The binder covers a surface made of a strand, the loop that follows it and a neighbouring helix, where nonpolar side chains are bordered by acidic ones. This surface belongs to an FDX-ACB domain-containing protein from Actinomycetota, and its partner is a 68-residue minibinder. All structures and binding effects here are computational predictions, with no experimental measurements behind them.

Target sequence: MPIFSRRALPDDVRRALDLPAGDRVLAAARSGDRWLAATRLALYVVGSAADAGAGPVRRHLWSDVDRASFAPEPPAITVHWVTGSVEELPLDPPVPVAFAQTLRERIQSSVVHVESVTVPGAGPVRVALRRGEAGELFTQVIGTGRVDLADPAVAALLDEVEARVRAAAGLRA

Starting binder: MSLEVNFRSLRDMSKEEFLENLREVLRSAKDDEGAERVLRFFLRNGKGNIPRDVTEEDLREVLREVRR

Co-folded model of the target and the binder:
């Protein structure tokens, strides 16, 4: 069995991804009864169905990932979604080296710049400039506190941070 | 109370849930300027923070409904 191959996915799993034009699987891994597929645009988690081959398909753009970590022994990925949810995905050994590297590269590529600030009344917030599916740039606000968006001081601060993040990436505000 | 937004909750909502919460936030604004600041935030930053099927027109429609 080749160590790193898109053809390692069962045909029904690969078909179930229903990739948009121009996307392709870069790396895949098994996680118990699930398949993980890292494509140019997204991370897919494909479950099993009893007799229908591929089960439920979850598609997450790389910009949906705040951060991820990889543990080699036992192999597992912990994904911190931008929503604050944390998901642990055990990986069946042997884990393809290409999958771990692809995961890192795609997540890193989706983050253009990030700045942390403290928002009055809400505490620490991260403002990230992310790269979307079509290559477009957009900002995300990632934080755990409650933010009063109608407060003029908060609005001005977030506008300033957004402008700084875009300027750091070489964009006009 | 009123105009505080918890960013963790926003992306987990359905479109309908999000828009209803946005209506309540906009209704709670002290004045039109506060409501406009909230709308402007989501127009600029919505793609990364709110349900993906919420469109710019959805956001503008909510403001129109709430203001009259």
């Amino acid at each position: 069995m080749p160590i790193f191959s898109r053809r390692a996915l069962p045909d029904d799993v690969r078909r179930a991804l229903d990739l948009p034009a121009g996307d392709r699987v870069l790396a895949a891994a098994r996680s118990g009864d699930r398949w993980l597929a890292a494509t140019r645009l997204a991370l897919y988690v494909v479950g099993s169905a009893a007799d229908a081959g591929a089960g439920p398909v979850r598609r997450h753009l790389w910009s949906d990932v705040d951060r991820a970590s990889f543990a080699p022994e036992p192999p597992a990925i912990t994904v911190h979604w931008v929503t604050g949810s944390v998901e642990e995905l055990p990986l069946d050994p042997p884990v393809p080296v290409a999958f771990a590297q692809t995961l890192r590269e795609r997540i890193q590529s989706s983050v253009v710049h990030v700045e942390s600030v403290t928002v009055p009344g809400a505490g620490p917030v991260r403002v990230a400039l992310r790269r979307g599916e079509a290559g477009e740039l957009f900002t995300q606000v990632i934080g755990t506190g409650r933010v009063d968006l109608a407060d003029p001081a908060v609005a001005a601060l977030l506008d300033e941070v957004e402008a700084r993040v875009r300027a750091a990436a070489g964009l006009r505000a | 109370m009123s105009l505080e937004v918890n960013f963790r909750s926003l992306r987990d909502m359905s479109k309908e849930e999000f828009l209803e919460n946005l209506r309540e936030v906009l209704r709670s604004a002290k004045d039109d300027e506060g409501a406009e600041r909230v709308l402007r935030f989501f127009l600029r930053n919505g793609k990364g923070n709110i349900p993906r099927d919420v469109t710019e027109e959805d956001l503008r429609e909510v403001l129109r409904e709430v203001r009259r």

Each trial makes replacements in the parent sequence, meaning the best binder so far, and is compared with it.

What does G48V do in the loop after the binder's third helix? It greatly reduces predicted binding. Gly48 lies lightly against the target strand from Phe138 to Gln140, and with valine no reliable complex is modelled. The loop may need glycine's small size or backbone freedom.

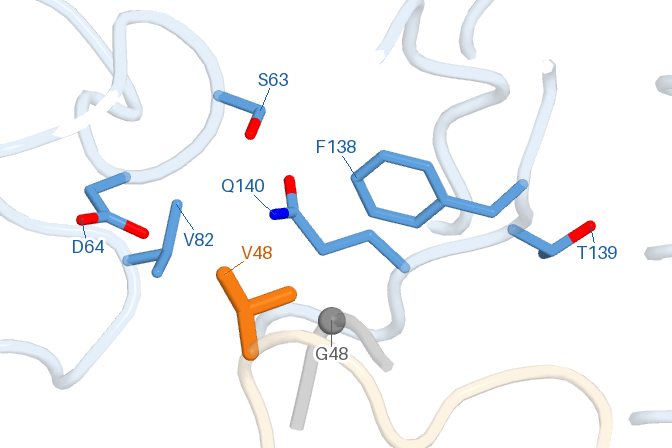
G48V beside target Phe138, Thr139 and Gln140, with the old side chain gray, the new one orange and the target blue. Dashes in these pictures mark polar contacts in a single prediction; only those that persist from model to model count as bonds in the text.

How does F7Y fare in the first helix? The calculation strongly disfavors it. Binder Phe7 rests on target Val141, Val147 and Leu149, whereas the tyrosine variant cannot be placed reliably. Burying a hydroxyl among these nonpolar residues is probably costly.

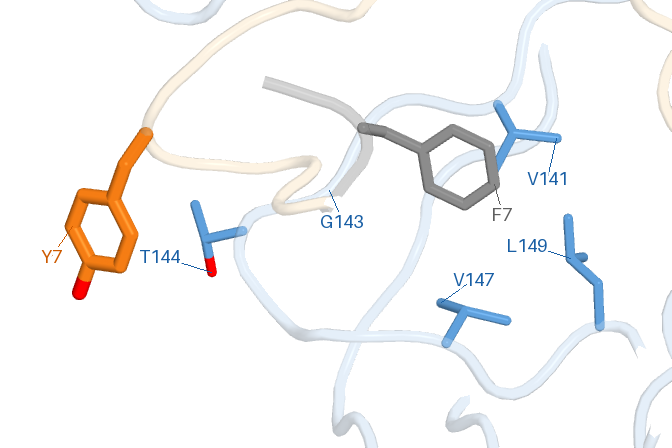
F7Y laid onto the parent's pose, near target Val141, Val147 and Leu149.

What about R8M, one position along? This is a far better predicted binder and becomes the parent sequence. Methionine keeps arginine's contacts with target Thr83, Gly84 and Thr144 and adds Gly143. A flexible, uncharged chain plausibly suits these small, neutral residues, though contacts also shift around binder Arg44 and Asn45.

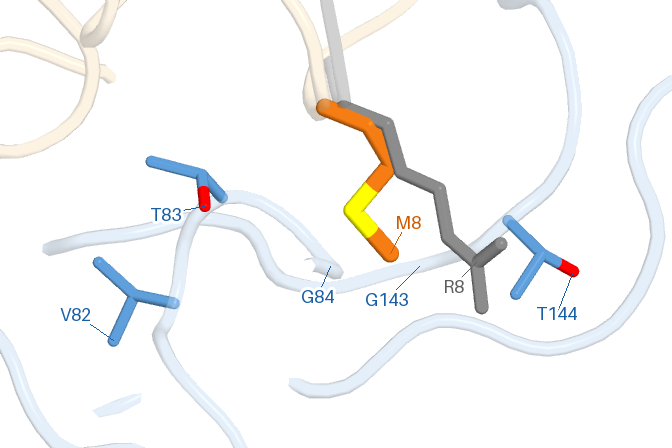
R8M among target Thr83, Gly84, Gly143 and Thr144.

What follows from S9N with N49H? Predicted binding is sharply reduced. Binder residue 9 still grazes target Thr83, and His49 retains asparagine's hydrogen bond to the target Val141 backbone. Binder Asn45 loses its packing against target Leu158, but the contacts do not readily explain so large a drop.

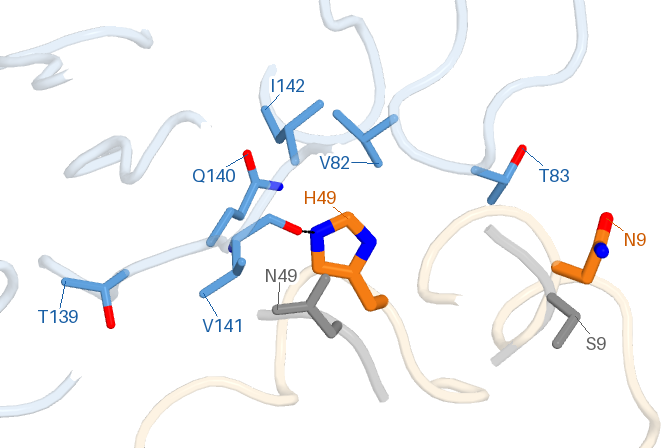
S9N and N49H with target Thr83, Gln140 and Val141.

How do F7V and F41G act together? They are predicted to destabilize the complex severely, leaving no dependable arrangement. Both binder rings cover target Val141 and Leu149 in the parent sequence. Shrinking them probably leaves that patch poorly filled, although their shares cannot be separated.

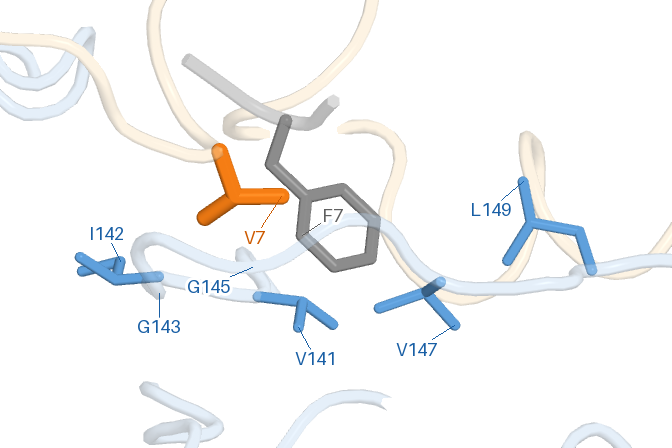
F7V laid onto the parent's pose, near target Val141, Val147 and Leu149.

What happens with M8G and V38L? The variant is a much poorer predicted binder. Gly8 only brushes target Val82 and Thr83, while Leu38 keeps valine's contact with target Leu149 but loses Ala150. Missing methionine packing is one likely cause, and glycine may also loosen the helix.

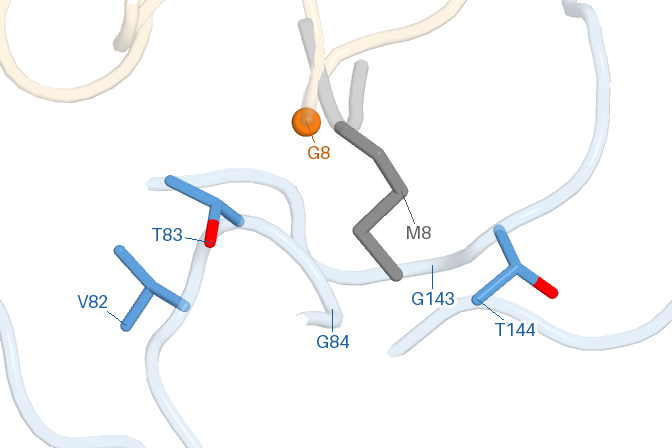
M8G with target Val82, Thr83 and Thr144.

And R44P with N45K, in the third helix? The pair is heavily disfavored by the calculation and yields no trustworthy complex. In the parent sequence both backbones hydrogen-bond to target Thr139, and Asn45 also bonds to target Asp159 and Glu162. Proline may distort the helix, and lysine may not fit this network.

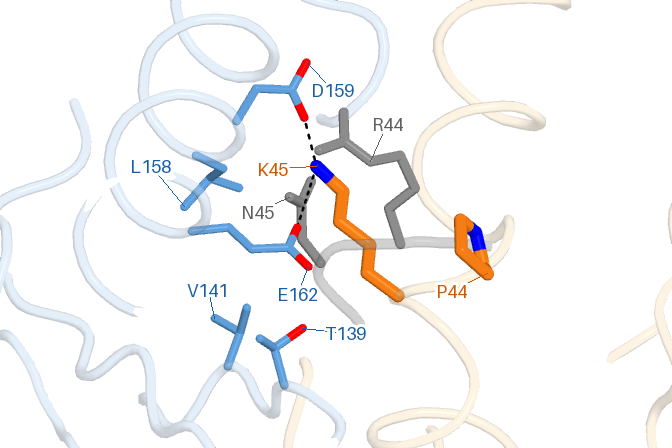
R44P and N45K near target Thr139, Asp159 and Glu162.

What is the effect of G48Q? Predicted binding is greatly reduced, and the binder's placement becomes uncertain. Gly48 makes a main-chain hydrogen bond with target Thr139. Since polar glutamine fares like valine, the obstacle seems to be having a side chain here at all.

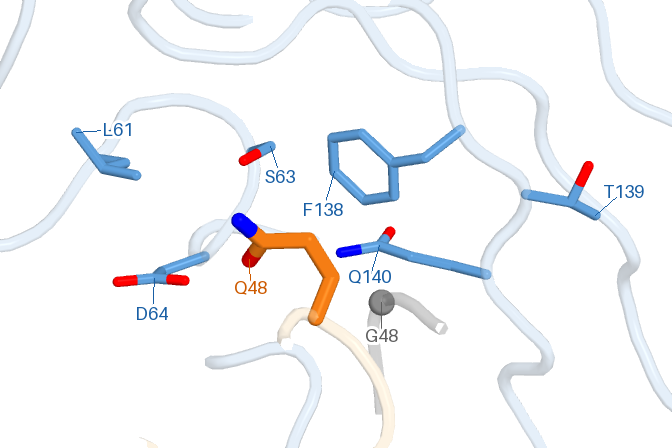
G48Q beside target Asp64, Phe138 and Thr139.

How do S2A and L3M affect the complex? Predicted binding is essentially unchanged, so the parent sequence stays. Binder Ser2 and Leu3 hydrogen-bond to target Asp148, whereas Ala2 makes no lasting contact and Met3 only skims it. These bonds near the chain's end apparently contribute little.

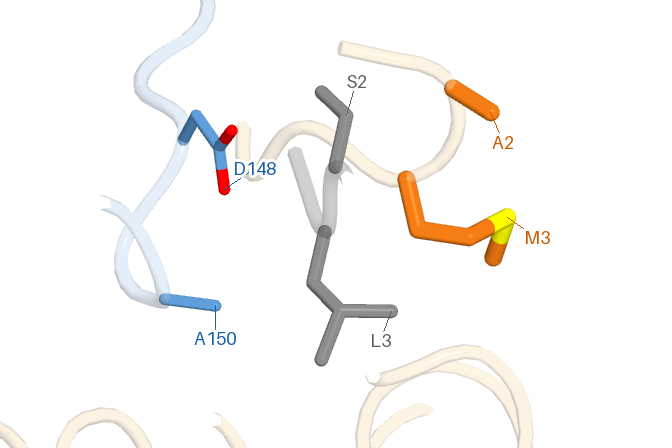
S2A and L3M near target Asp148 and Ala150.

What comes of S28E with F41L? Predicted binding is improved, and both replacements are carried forward. Glu28 grazes target Ala150, where serine has no stable contact. Leu41 keeps target Leu149 but exchanges Val141 and Leu158 for Glu162. An aromatic ring thus seems dispensable here, though either replacement could supply the gain.

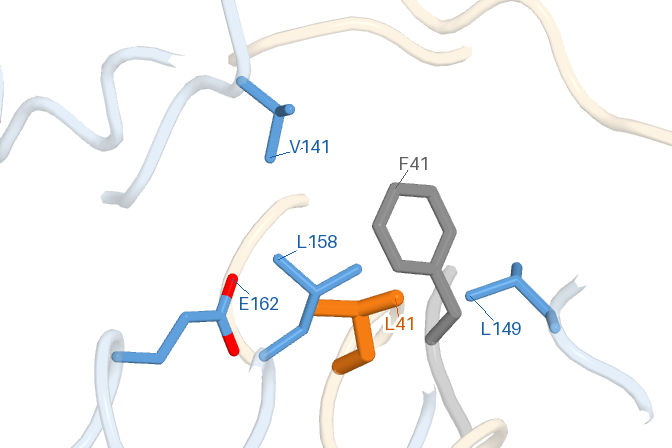
F41L among target Val141, Leu149, Leu158 and Glu162.

Where do G34Y and N45S lead? They give a far poorer predicted binder. Tyr34 adds a contact with target Ala150 that glycine lacks. Ser45 bonds to the backbone of target Leu158, where asparagine bonds to that of Thr139. Binder Val25, Lys30 and Arg37 lose contacts, suggesting that the interface is displaced.

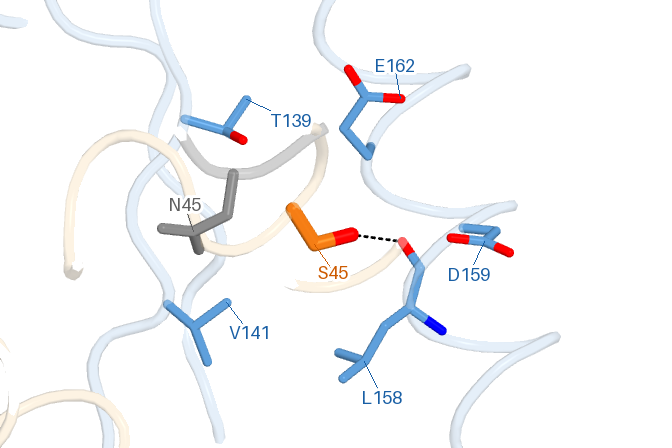
N45S near target Thr139 and Leu158, with the old binder laid onto the new pose.

What about E28N with A29S? The calculation rates them about level with the parent sequence, which is retained. Both binder positions touch target Ala150 only lightly before and after, with Ser29 also brushing target Leu149, so little packing seems to be at stake.

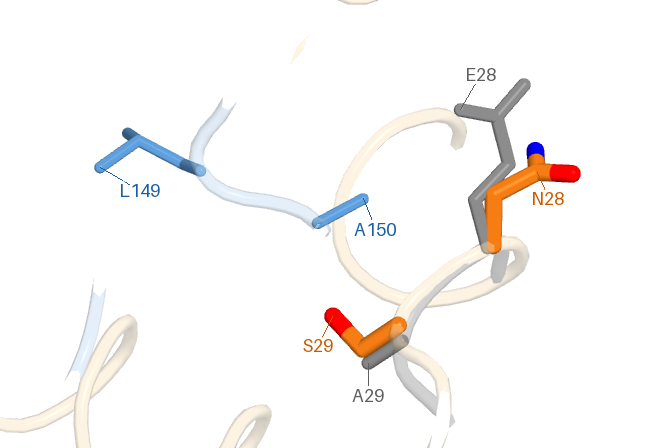
E28N and A29S beside target Leu149 and Ala150.

How does R40D with F42Y turn out? It is predicted to destabilize the complex greatly, and no convincing arrangement emerges. Binder Arg40 forms a salt bridge with target Asp159, and Phe42 leans on target Leu149. Aspartate could repel the former partner, while tyrosine brings a hydroxyl toward the nonpolar patch.

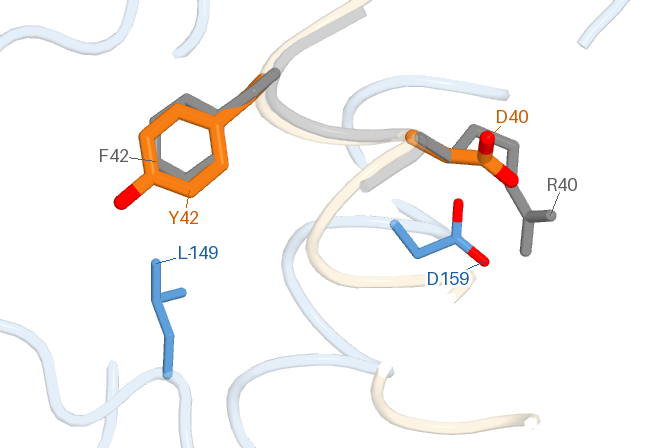
R40D and F42Y laid onto the parent's pose, with target Leu149 and Asp159.

What if M8L accompanies G48S? Predicted binding is steeply reduced, with no reliable placement. Binder Met8 spans target Thr83 and Ile142 through Thr144, while the Gly48 backbone bonds to target Gln140. Earlier trials make serine the suspect, but leucine is not tested alone.

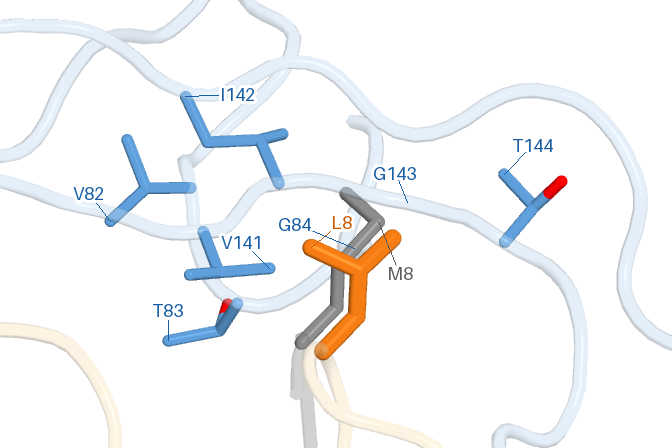
M8L among target Thr83, Ile142, Gly143 and Thr144.

How are S2R and F7I received? The calculation strongly disfavors them and settles on no clear complex. Binder Ser2 hardly meets target Asp148, whereas Phe7 nestles among target Val141, Val147, Leu149 and Leu158. Branched isoleucine probably cannot fill the ring's space.

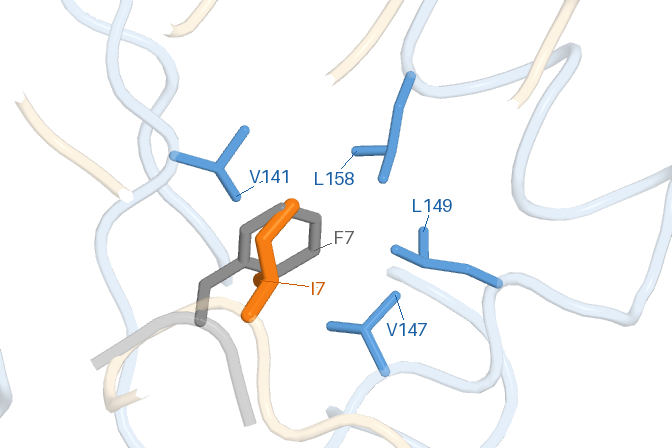
F7I with target Val141, Val147, Leu149 and Leu158.

And F7L with K47V? This is a much poorer predicted binder, with no dependable position on the target. It gives up the same ring along with Lys47, which pairs with target Glu136 and lies against Phe138. Either loss could be responsible.

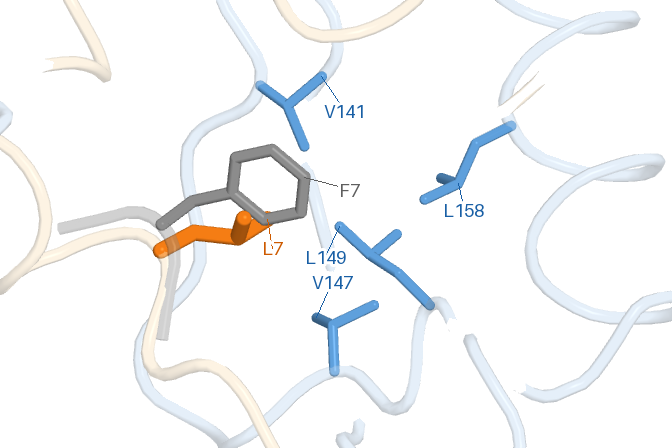
F7L with target Val141, Val147, Leu149 and Leu158.

What results from A29W and R44L? They are predicted to destabilize the complex severely, leaving its geometry unresolved. Binder Arg44 forms salt bridges with target Asp159 and Glu162, which leucine cannot make. Tryptophan may also be too bulky where Ala29 just reaches target Ala150.

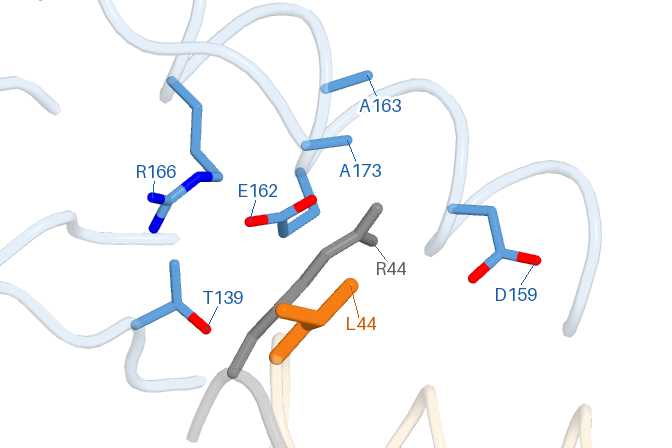
R44L near target Asp159, Glu162 and Arg166.

What do A29V and L41I bring? Predicted binding is improved, and both are kept. Val29 turns alanine's glancing touch on target Ala150 into firmer packing. Ile41 leaves target Leu149 and lies along the target helix at Ala155, Leu158, Asp159 and Glu162. A closer fit at either position may explain the gain.

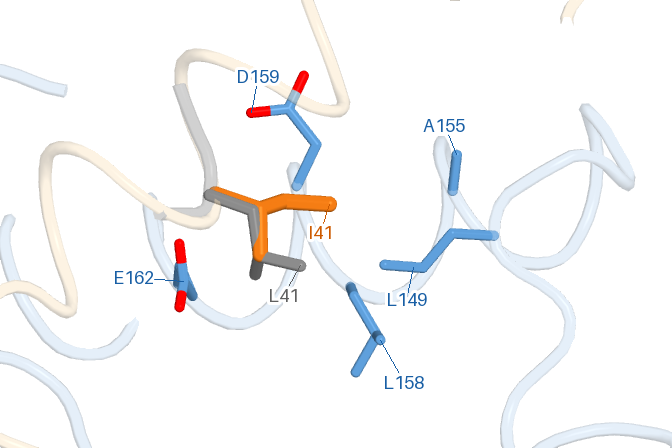
L41I with target Leu149, Ala155, Leu158, Asp159 and Glu162.

This design is the best overall, and a far better predicted binder than the start, from which it differs by R8M, S28E, A29V and F41I.

Its sequence: MSLEVNFMSLRDMSKEEFLENLREVLREVKDDEGAERVLRIFLRNGKGNIPRDVTEEDLREVLREVRR

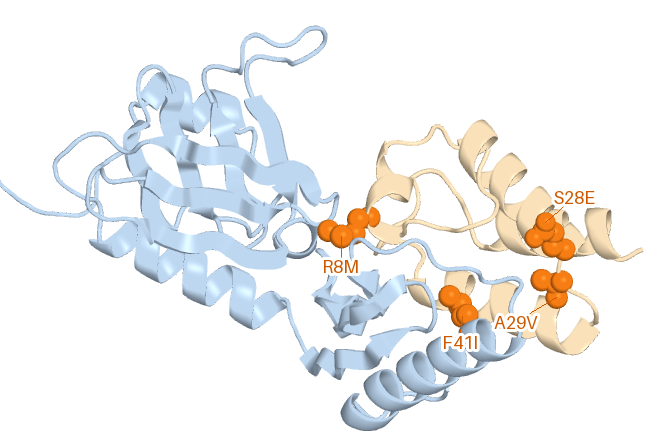
The whole complex, with the target pale blue, the binder pale orange and side chains that differ from the start as orange spheres.

For this target, the predictions favor a nonpolar centre: binder Phe7 against target Val141, Val147 and Leu158, and binder Val5, Val38 and Phe42 around target Leu149. They favor methionine at binder position 8 and, as a pair, valine at 29 and isoleucine at 41. Around that centre, the preferred design meets target acids with positive charges, pairing Arg11 and Arg52 with Asp64, Arg40 and Arg44 with Asp159, Arg44 also with Glu162, and Lys47 with Glu136. Binder Asn45, Gly48 and Asn49 hydrogen-bond along the target strand.

The clearest things to avoid are a side chain at position 48 and a hydroxyl on Phe7. Paired replacements also argue, less directly, against shrinking residue 7 or 8, replacing Asn45, or removing the positive charges at 40, 44 and 47.